# Minibinder variants against the START domain of human ceramide transfer protein

Target sequence: DVHRFSSQVEEMVQNHMTYSLQDVGGDANWQLVVEEGEMKVYRREVEENGIVLDPLKATHAVKGVTGHEVCNYFWNVDVRNDWETTIENFHVVETLADNAIIIYQTHKRVWPASQRDVLYLSVIRKIPALTENDPETWIVCNFSVDHDSAPLNNRCVRAKINVAMICQTLVSPPEGNQEISRDNILCKITYVANVNPGGWAPASVLRAVAKREYPKFLKRFTSYVQEKTA

Starting binder sequence: MFKKLIEGLQDNSDDNSLYLLFRAGFSFARATLSRDDDERRRLRREERRFASKLNDEDLEIYNEMRRDLRESGRYREFLDAFR

Co-folded model of the target and the binder:
Amino acid sequence: DVHRFSSQVEEMVQNHMTYSLQDVGGDANWQLVVEEGEMKVYRREVEENGIVLDPLKATHAVKGVTGHEVCNYFWNVDVRNDWETTIENFHVVETLADNAIIIYQTHKRVWPASQRDVLYLSVIRKIPALTENDPETWIVCNFSVDHDSAPLNNRCVRAKINVAMICQTLVSPPEGNQEISRDNILCKITYVANVNPGGWAPASVLRAVAKREYPKFLKRFTSYVQEKTA
Amino acid sequence: MFKKLIEGLQDNSDDNSLYLLFRAGFSFARATLSRDDDERRRLRREERRFASKLNDEDLEIYNEMRRDLRESGRYREFLDAFR
Repeated sequence: DVHRFSSQVEEMVQNHMTYSLQDVGGDANWQLVVEEGEMKVYRREVEENGIVLDPLKATHAVKGVTGHEVCNYFWNVDVRNDWETTIENFHVVETLADNAIIIYQTHKRVWPASQRDVLYLSVIRKIPALTENDPETWIVCNFSVDHDSAPLNNRCVRAKINVAMICQTLVSPPEGNQEISRDNILCKITYVANVNPGGWAPASVLRAVAKREYPKFLKRFTSYVQEKTA
Repeated sequence: MFKKLIEGLQDNSDDNSLYLLFRAGFSFARATLSRDDDERRRLRREERRFASKLNDEDLEIYNEMRRDLRESGRYREFLDAFR
């Protein structure tokens, strides 16, 4: 369906498909900061007016789940509290379409730091394969927007985000007469996050928190999807 | 008693390590800006108390944080982030 954010959604999705899926191998600007099995987390060190904006990209390969399943569980607010550990409260501010909603959320405060909130559009999309030999892609984009029903909260610092969960499914056919099962599927994940935290903090702390928290999130979330679909 | 319960819960989580790191940094920044010798000495003792509870990995992060604060000079902005 067409809604007032349709053009912005299309631009955002196209940018992620064009730039976020690019291989980081050999790119000196991407620093590998975590490697645990198939999960690799990279960052670029970027600051603007003293604010740390470090783009983050992670790649992972998860057995036994499809890209559609991963993206469905990532997008679906009804299961959000099953895997998300950092949110205090959230609600849907507006439903734009079957696949697109606007969410306001507050994150748990880590005393003594100021509490953060985020106001964002969350959209799930299927991107058909360009050729019969290319995989289809499922993508969830979460990106910050403005909305009259969720004005600035003076108890929170407003963070801005641009996040994408990008997934492709690989199938390895079994030998002989065996049926394809979950043992034959692998979900390749590219996760990108660009976060403006809304205020200054020491770069060393922000980077250490990111290095600790993104791997925890990816492991928890992908394990959750594996458990729910097994 | 309620305060003690909350402190106990914080001591048993990953957030406790982050809490200790920020508390040490807060005391360091306050001490650096203080014009009062007694206050500065108290704050340096407080900084050491929180930092001593950090494991080796988190202590290394704290030392980098101290360097970031010292090199930037942005002590007031750091303290204001806790408002």

Binding was never measured; all structures and outcomes described here are computed predictions.

1. Arg83Pro in the binder left predicted binding about as it was in the starting design, the first reference. The C-terminal arginine had only grazed target Ser114, whereas proline rested against it. The pose shifted and binder Met1 gained contacts, but with no net benefit, so the mutation was not kept.

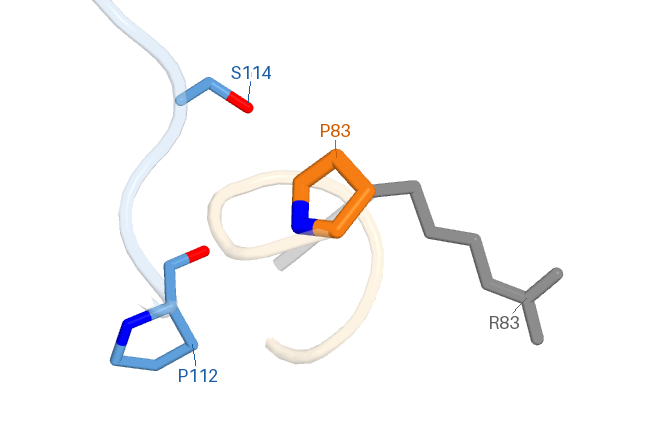
Arg83Pro near target Pro112 and Ser114, with the old side chain in gray, the new one in orange and target residues in blue. Here and below, any dashes link polar atoms that lie close in one sampled model; a bond that most other predictions lack is treated as absent in the text.

2. Asp68Ser likely made the binder neither tighter nor looser than the reference. In helix 4, aspartate had lain against target Pro202 and hydrogen-bonded to the backbone and side chain of target Ser204. The shorter serine hardly reached target Trp200 and Pro202, suggesting that aspartate's bonds had brought little net gain. Asp68 stayed.

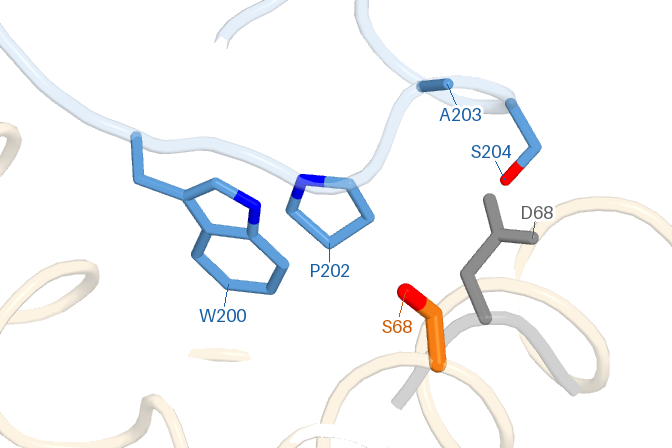
Asp68Ser with target Trp200, Pro202, Ala203 and Ser204.

3. With Asp68Lys, predicted affinity diminished versus the reference. The variant could not be placed reliably on the target, so no new contacts could be read. A positive side chain plausibly suited this site poorly, since lysine cannot accept hydrogen bonds from target Ser204 as aspartate can. The mutation was dropped.

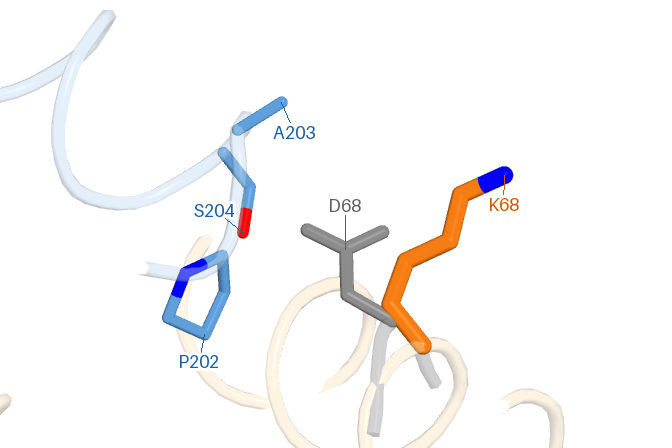
Asp68Lys with target Pro202, Ala203 and Ser204.

4. Phe78Lys left the modelled stability of the complex about unchanged. The helix 5 phenylalanine had touched target Trp200 and Pro202, and lysine kept only the tryptophan contact. In a shifted pose, binder Asp68, Arg74 and Phe82 lost contacts while Met1 gained others, perhaps in compensation. Phe78 was retained.

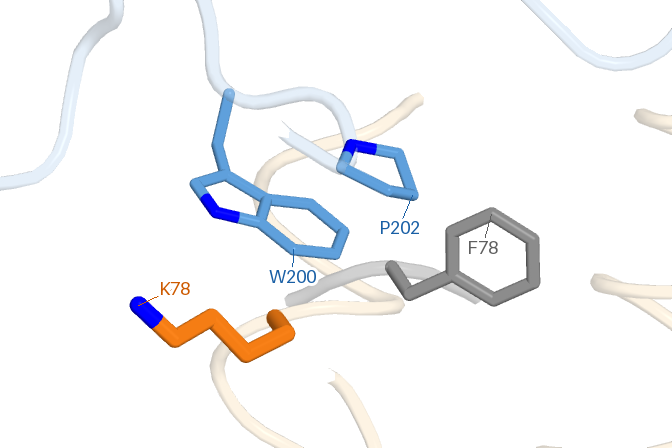
Phe78Lys beside target Trp200 and Pro202.

5. Leu18Met in the binder had no clear effect on predicted binding. Both side chains sat against target Val209 from helix 2, consistent with one medium-sized hydrophobic residue standing in for another. The reference did not change.

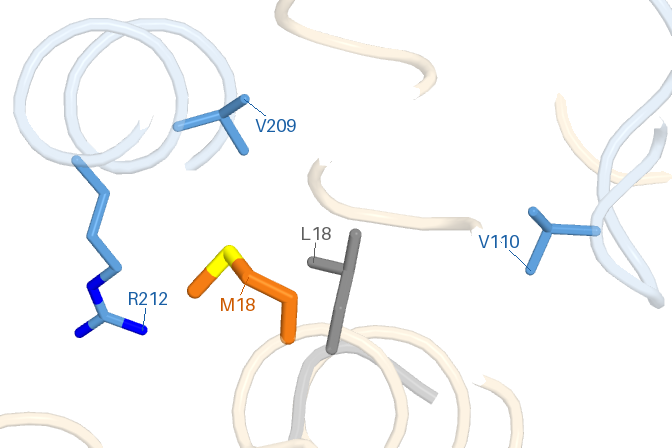
Leu18Met with target Val110, Val209 and Arg212.

6. Asp68Glu was predicted to make the binder tighter than the reference. Glutamate preserved the contacts with target Pro202 and Ser204, and also touched target Ala203 and hydrogen-bonded to its backbone. The extra methylene probably brought the carboxylate closer to the start of a target helix, where exposed backbone NH groups favor a negative charge. Binder Ile61 and Glu64 also came against target Ser204. This variant became the reference.

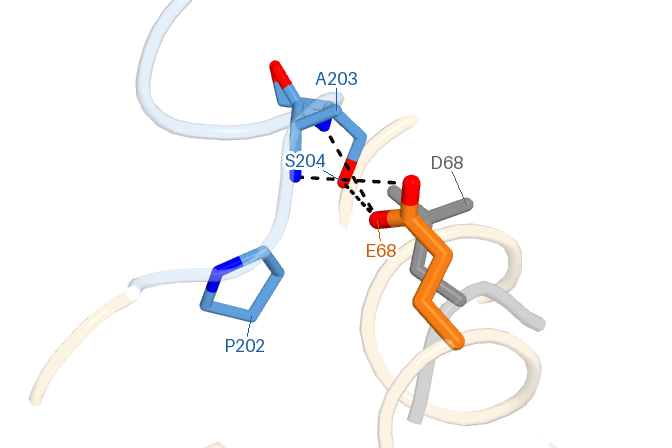
Asp68Glu with target Pro202, Ala203 and Ser204.

7. With Met65Ala, computed affinity improved over the reference. This helix 4 position lost its contact with target Val205, but still touched target Pro202 and kept its backbone hydrogen bond to Ser204. Binder Ile61 gained a backbone hydrogen bond to the same serine, so removing bulk may have let the helix settle closer. The new reference carried Ala65 and Glu68.

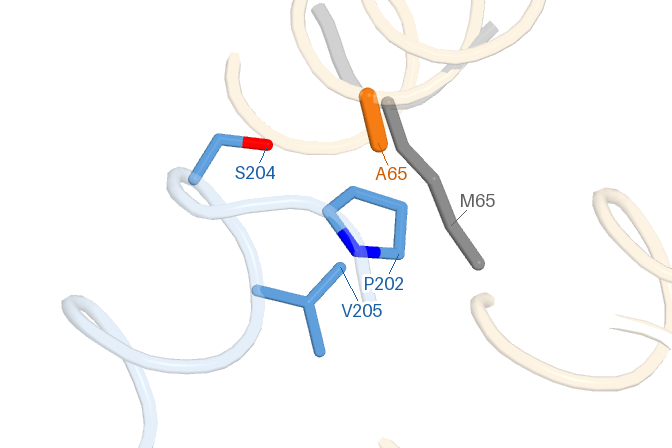
Met65Ala near target Pro202, Ser204 and Val205.

8. Met1Val, Glu7Arg and Ile61Ser together greatly destabilized the modelled complex. Binder Met1 had skimmed target Val195, whereas valine touched and made a backbone hydrogen bond to target Tyr214. In helix 1, Glu7 had sat near the like charges of target Glu84 and Glu213, and arginine formed a salt bridge with Glu84. In helix 4, Ser61 kept its backbone hydrogen bond but lost isoleucine's packing against target Ser204 and Ala208. Hydrogen bonds from binder Arg74 to target Asn49 and from binder Ala81 to the backbone of target Ser114 also disappeared. These losses may have outweighed the gains, but no single mutation could be blamed, and none was kept.

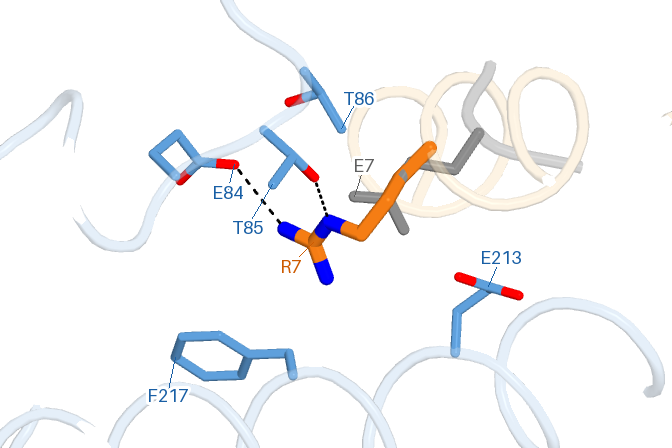
Glu7Arg with target Glu84, Thr85, Thr86, Glu213 and Phe217.

9. Glu68Asn in the binder weakened predicted binding. Shorter and uncharged, asparagine only brushed target Pro202, Ala203 and Ser204 and made none of glutamate's hydrogen bonds. Taken with the aspartate, serine and lysine results, this suggested that the site rewarded reach and negative charge in combination. Glu68 stayed.

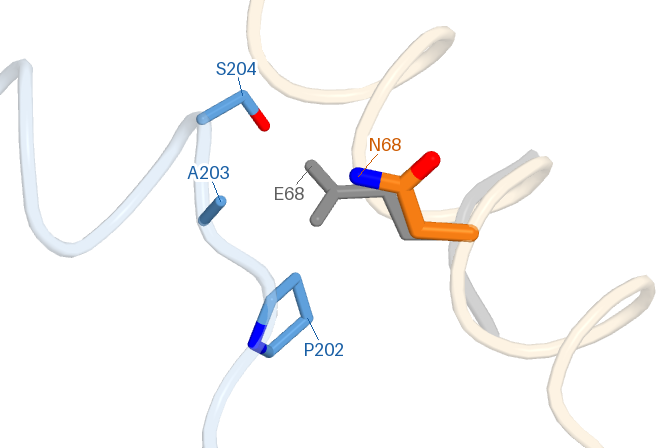
Glu68Asn with target Pro202, Ala203 and Ser204.

10. Asp80Leu gave a binder expected to be neither tighter nor looser than the reference. The helix 5 aspartate had made marginal contact with target Ser114, and in a shifted pose leucine hydrogen-bonded to that serine through its backbone. The side chain itself seemed to matter little, and the mutation was not adopted.

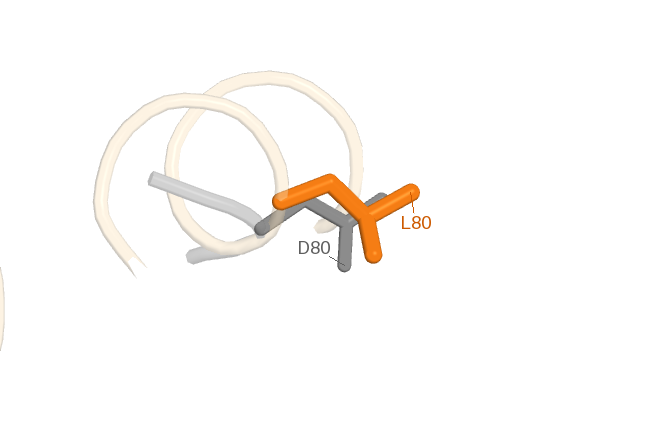
Asp80Leu, with no target residue near enough to be drawn.

11. With Lys4Met, Leu69Phe and Ala81Leu, predicted affinity improved greatly over the reference. In helix 1, Lys4 had lain against target Glu213, and methionine also reached target Tyr214 and Phe217, aromatic partners suited to a nonpolar chain. In helix 4, Phe69 added target Pro202 to leucine's contact with Trp200. In helix 5, Ala81 had hydrogen-bonded to target Ser114, whereas leucine made a backbone hydrogen bond to target Arg116 and covered the Pro197, Gly198 and Gly199 loop, whose glycines allow close approach. Greater burial of nonpolar surface was a plausible cause, though this variant could not apportion the credit. All three mutations entered the reference.

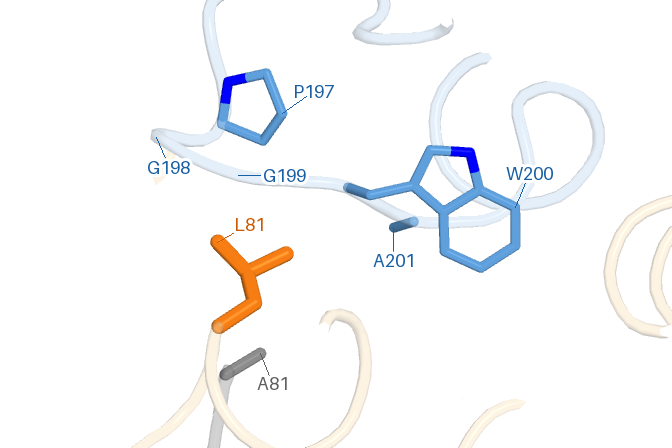
Ala81Leu with target Pro197, Gly198, Gly199, Trp200 and Ala201, the old binder overlaid on the new pose.

12. Leu18Gln left the computed stability of the complex essentially unchanged. Leucine had rested against target Val209, Arg212 and Glu213; glutamine kept the valine contact and hydrogen-bonded to the charged pair. These bonds may have offset the lost packing and the loss of a hydrogen bond between binder Ser17 and target Arg212. Leu18 was retained.

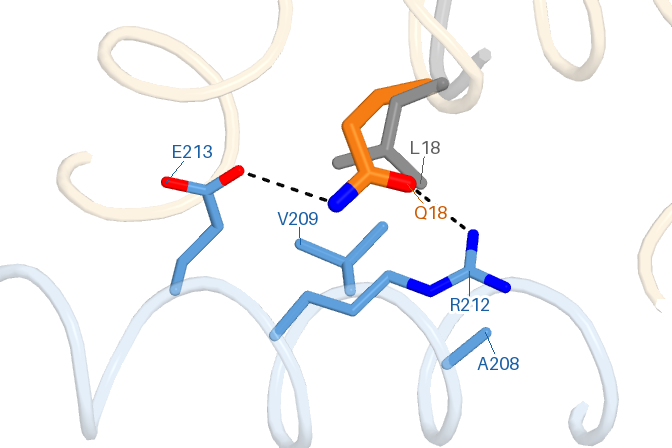
Leu18Gln with target Ala208, Val209, Arg212 and Glu213.

13. Phe69Leu in the binder, a reversion, left predicted binding much as it was. Leucine now touched both target Trp200 and Pro202, as phenylalanine had. The gain in variant 11 therefore probably owed more to Met4, Leu81 or both than to the aromatic ring. The reference kept Phe69.

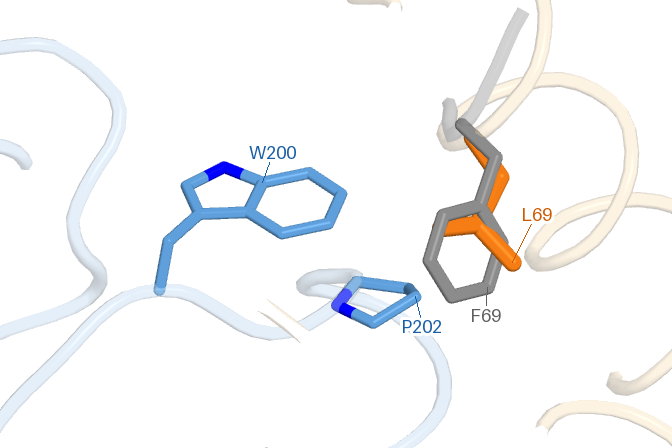
Phe69Leu beside target Trp200 and Pro202.

14. Glu64Thr was predicted to make the binder neither tighter nor looser. Either side chain leaned on target Ser204 from helix 4, so length and charge appeared to matter less here than at binder position 68. Glu64 stayed.

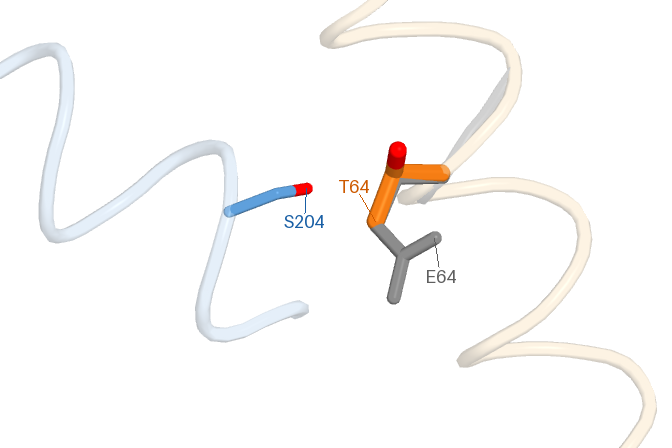
Glu64Thr beside target Ser204.

15. With Arg74Ile, predicted affinity fell sharply versus the reference. From the loop between helices 4 and 5, arginine had touched target Trp200 and hydrogen-bonded to the backbone of target Asn49. Isoleucine kept the tryptophan contact, but its side chain cannot donate a hydrogen bond. Binder Met1, Phe2 and Leu18 also lost contacts, suggesting that arginine helped hold the wider pose. The mutation was dropped.

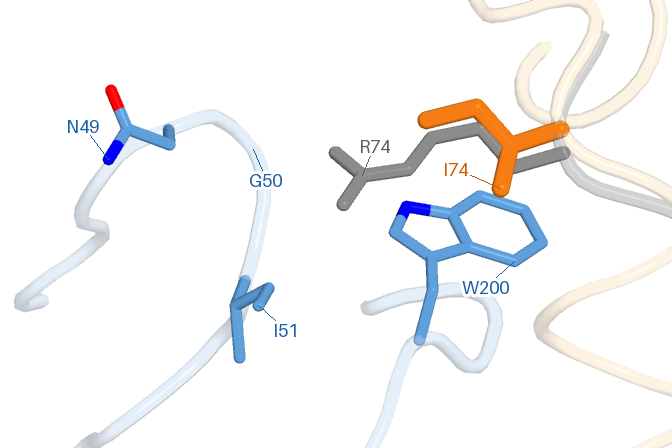
Arg74Ile with target Asn49, Gly50, Ile51 and Trp200.

The best design overall was variant 11, which carried Lys4Met, Met65Ala, Asp68Glu, Leu69Phe and Ala81Leu. It was predicted to bind far better than the starting design, and its interface was modelled with confidence.

Final binder sequence: MFKMLIEGLQDNSDDNSLYLLFRAGFSFARATLSRDDDERRRLRREERRFASKLNDEDLEIYNEARREFRESGRYREFLDLFR

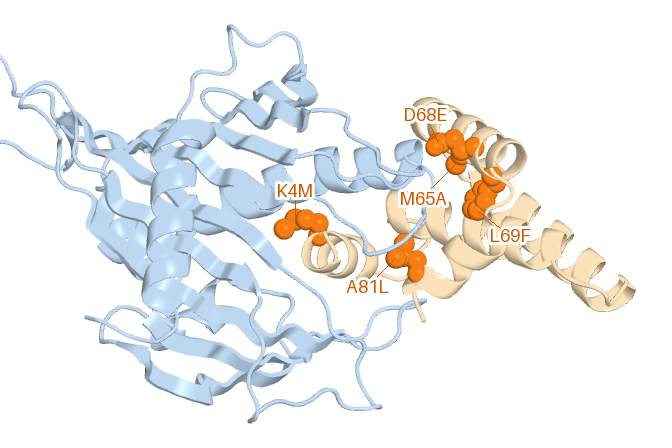
The final complex, with the target in pale blue, the binder in pale orange and side chains that differ from the start as orange spheres.

The predictions favored a close fit along the target stretch from Pro197 to Val205. On the binder, that meant glutamate at 68 to meet the start of the target helix, a small residue at 65, and arginine at 74 to link target Trp200 and Asn49. Nonpolar Met4, against target Tyr214 and Phe217, and Leu81, over the target's glycines, were favored together but never separated. Binder positions 18, 64, 69, 78, 80 and 83 tolerated the substitutions tried. The predictions argued against lysine or asparagine at 68, isoleucine at 74, and the combination of Val1, Arg7 and Ser61.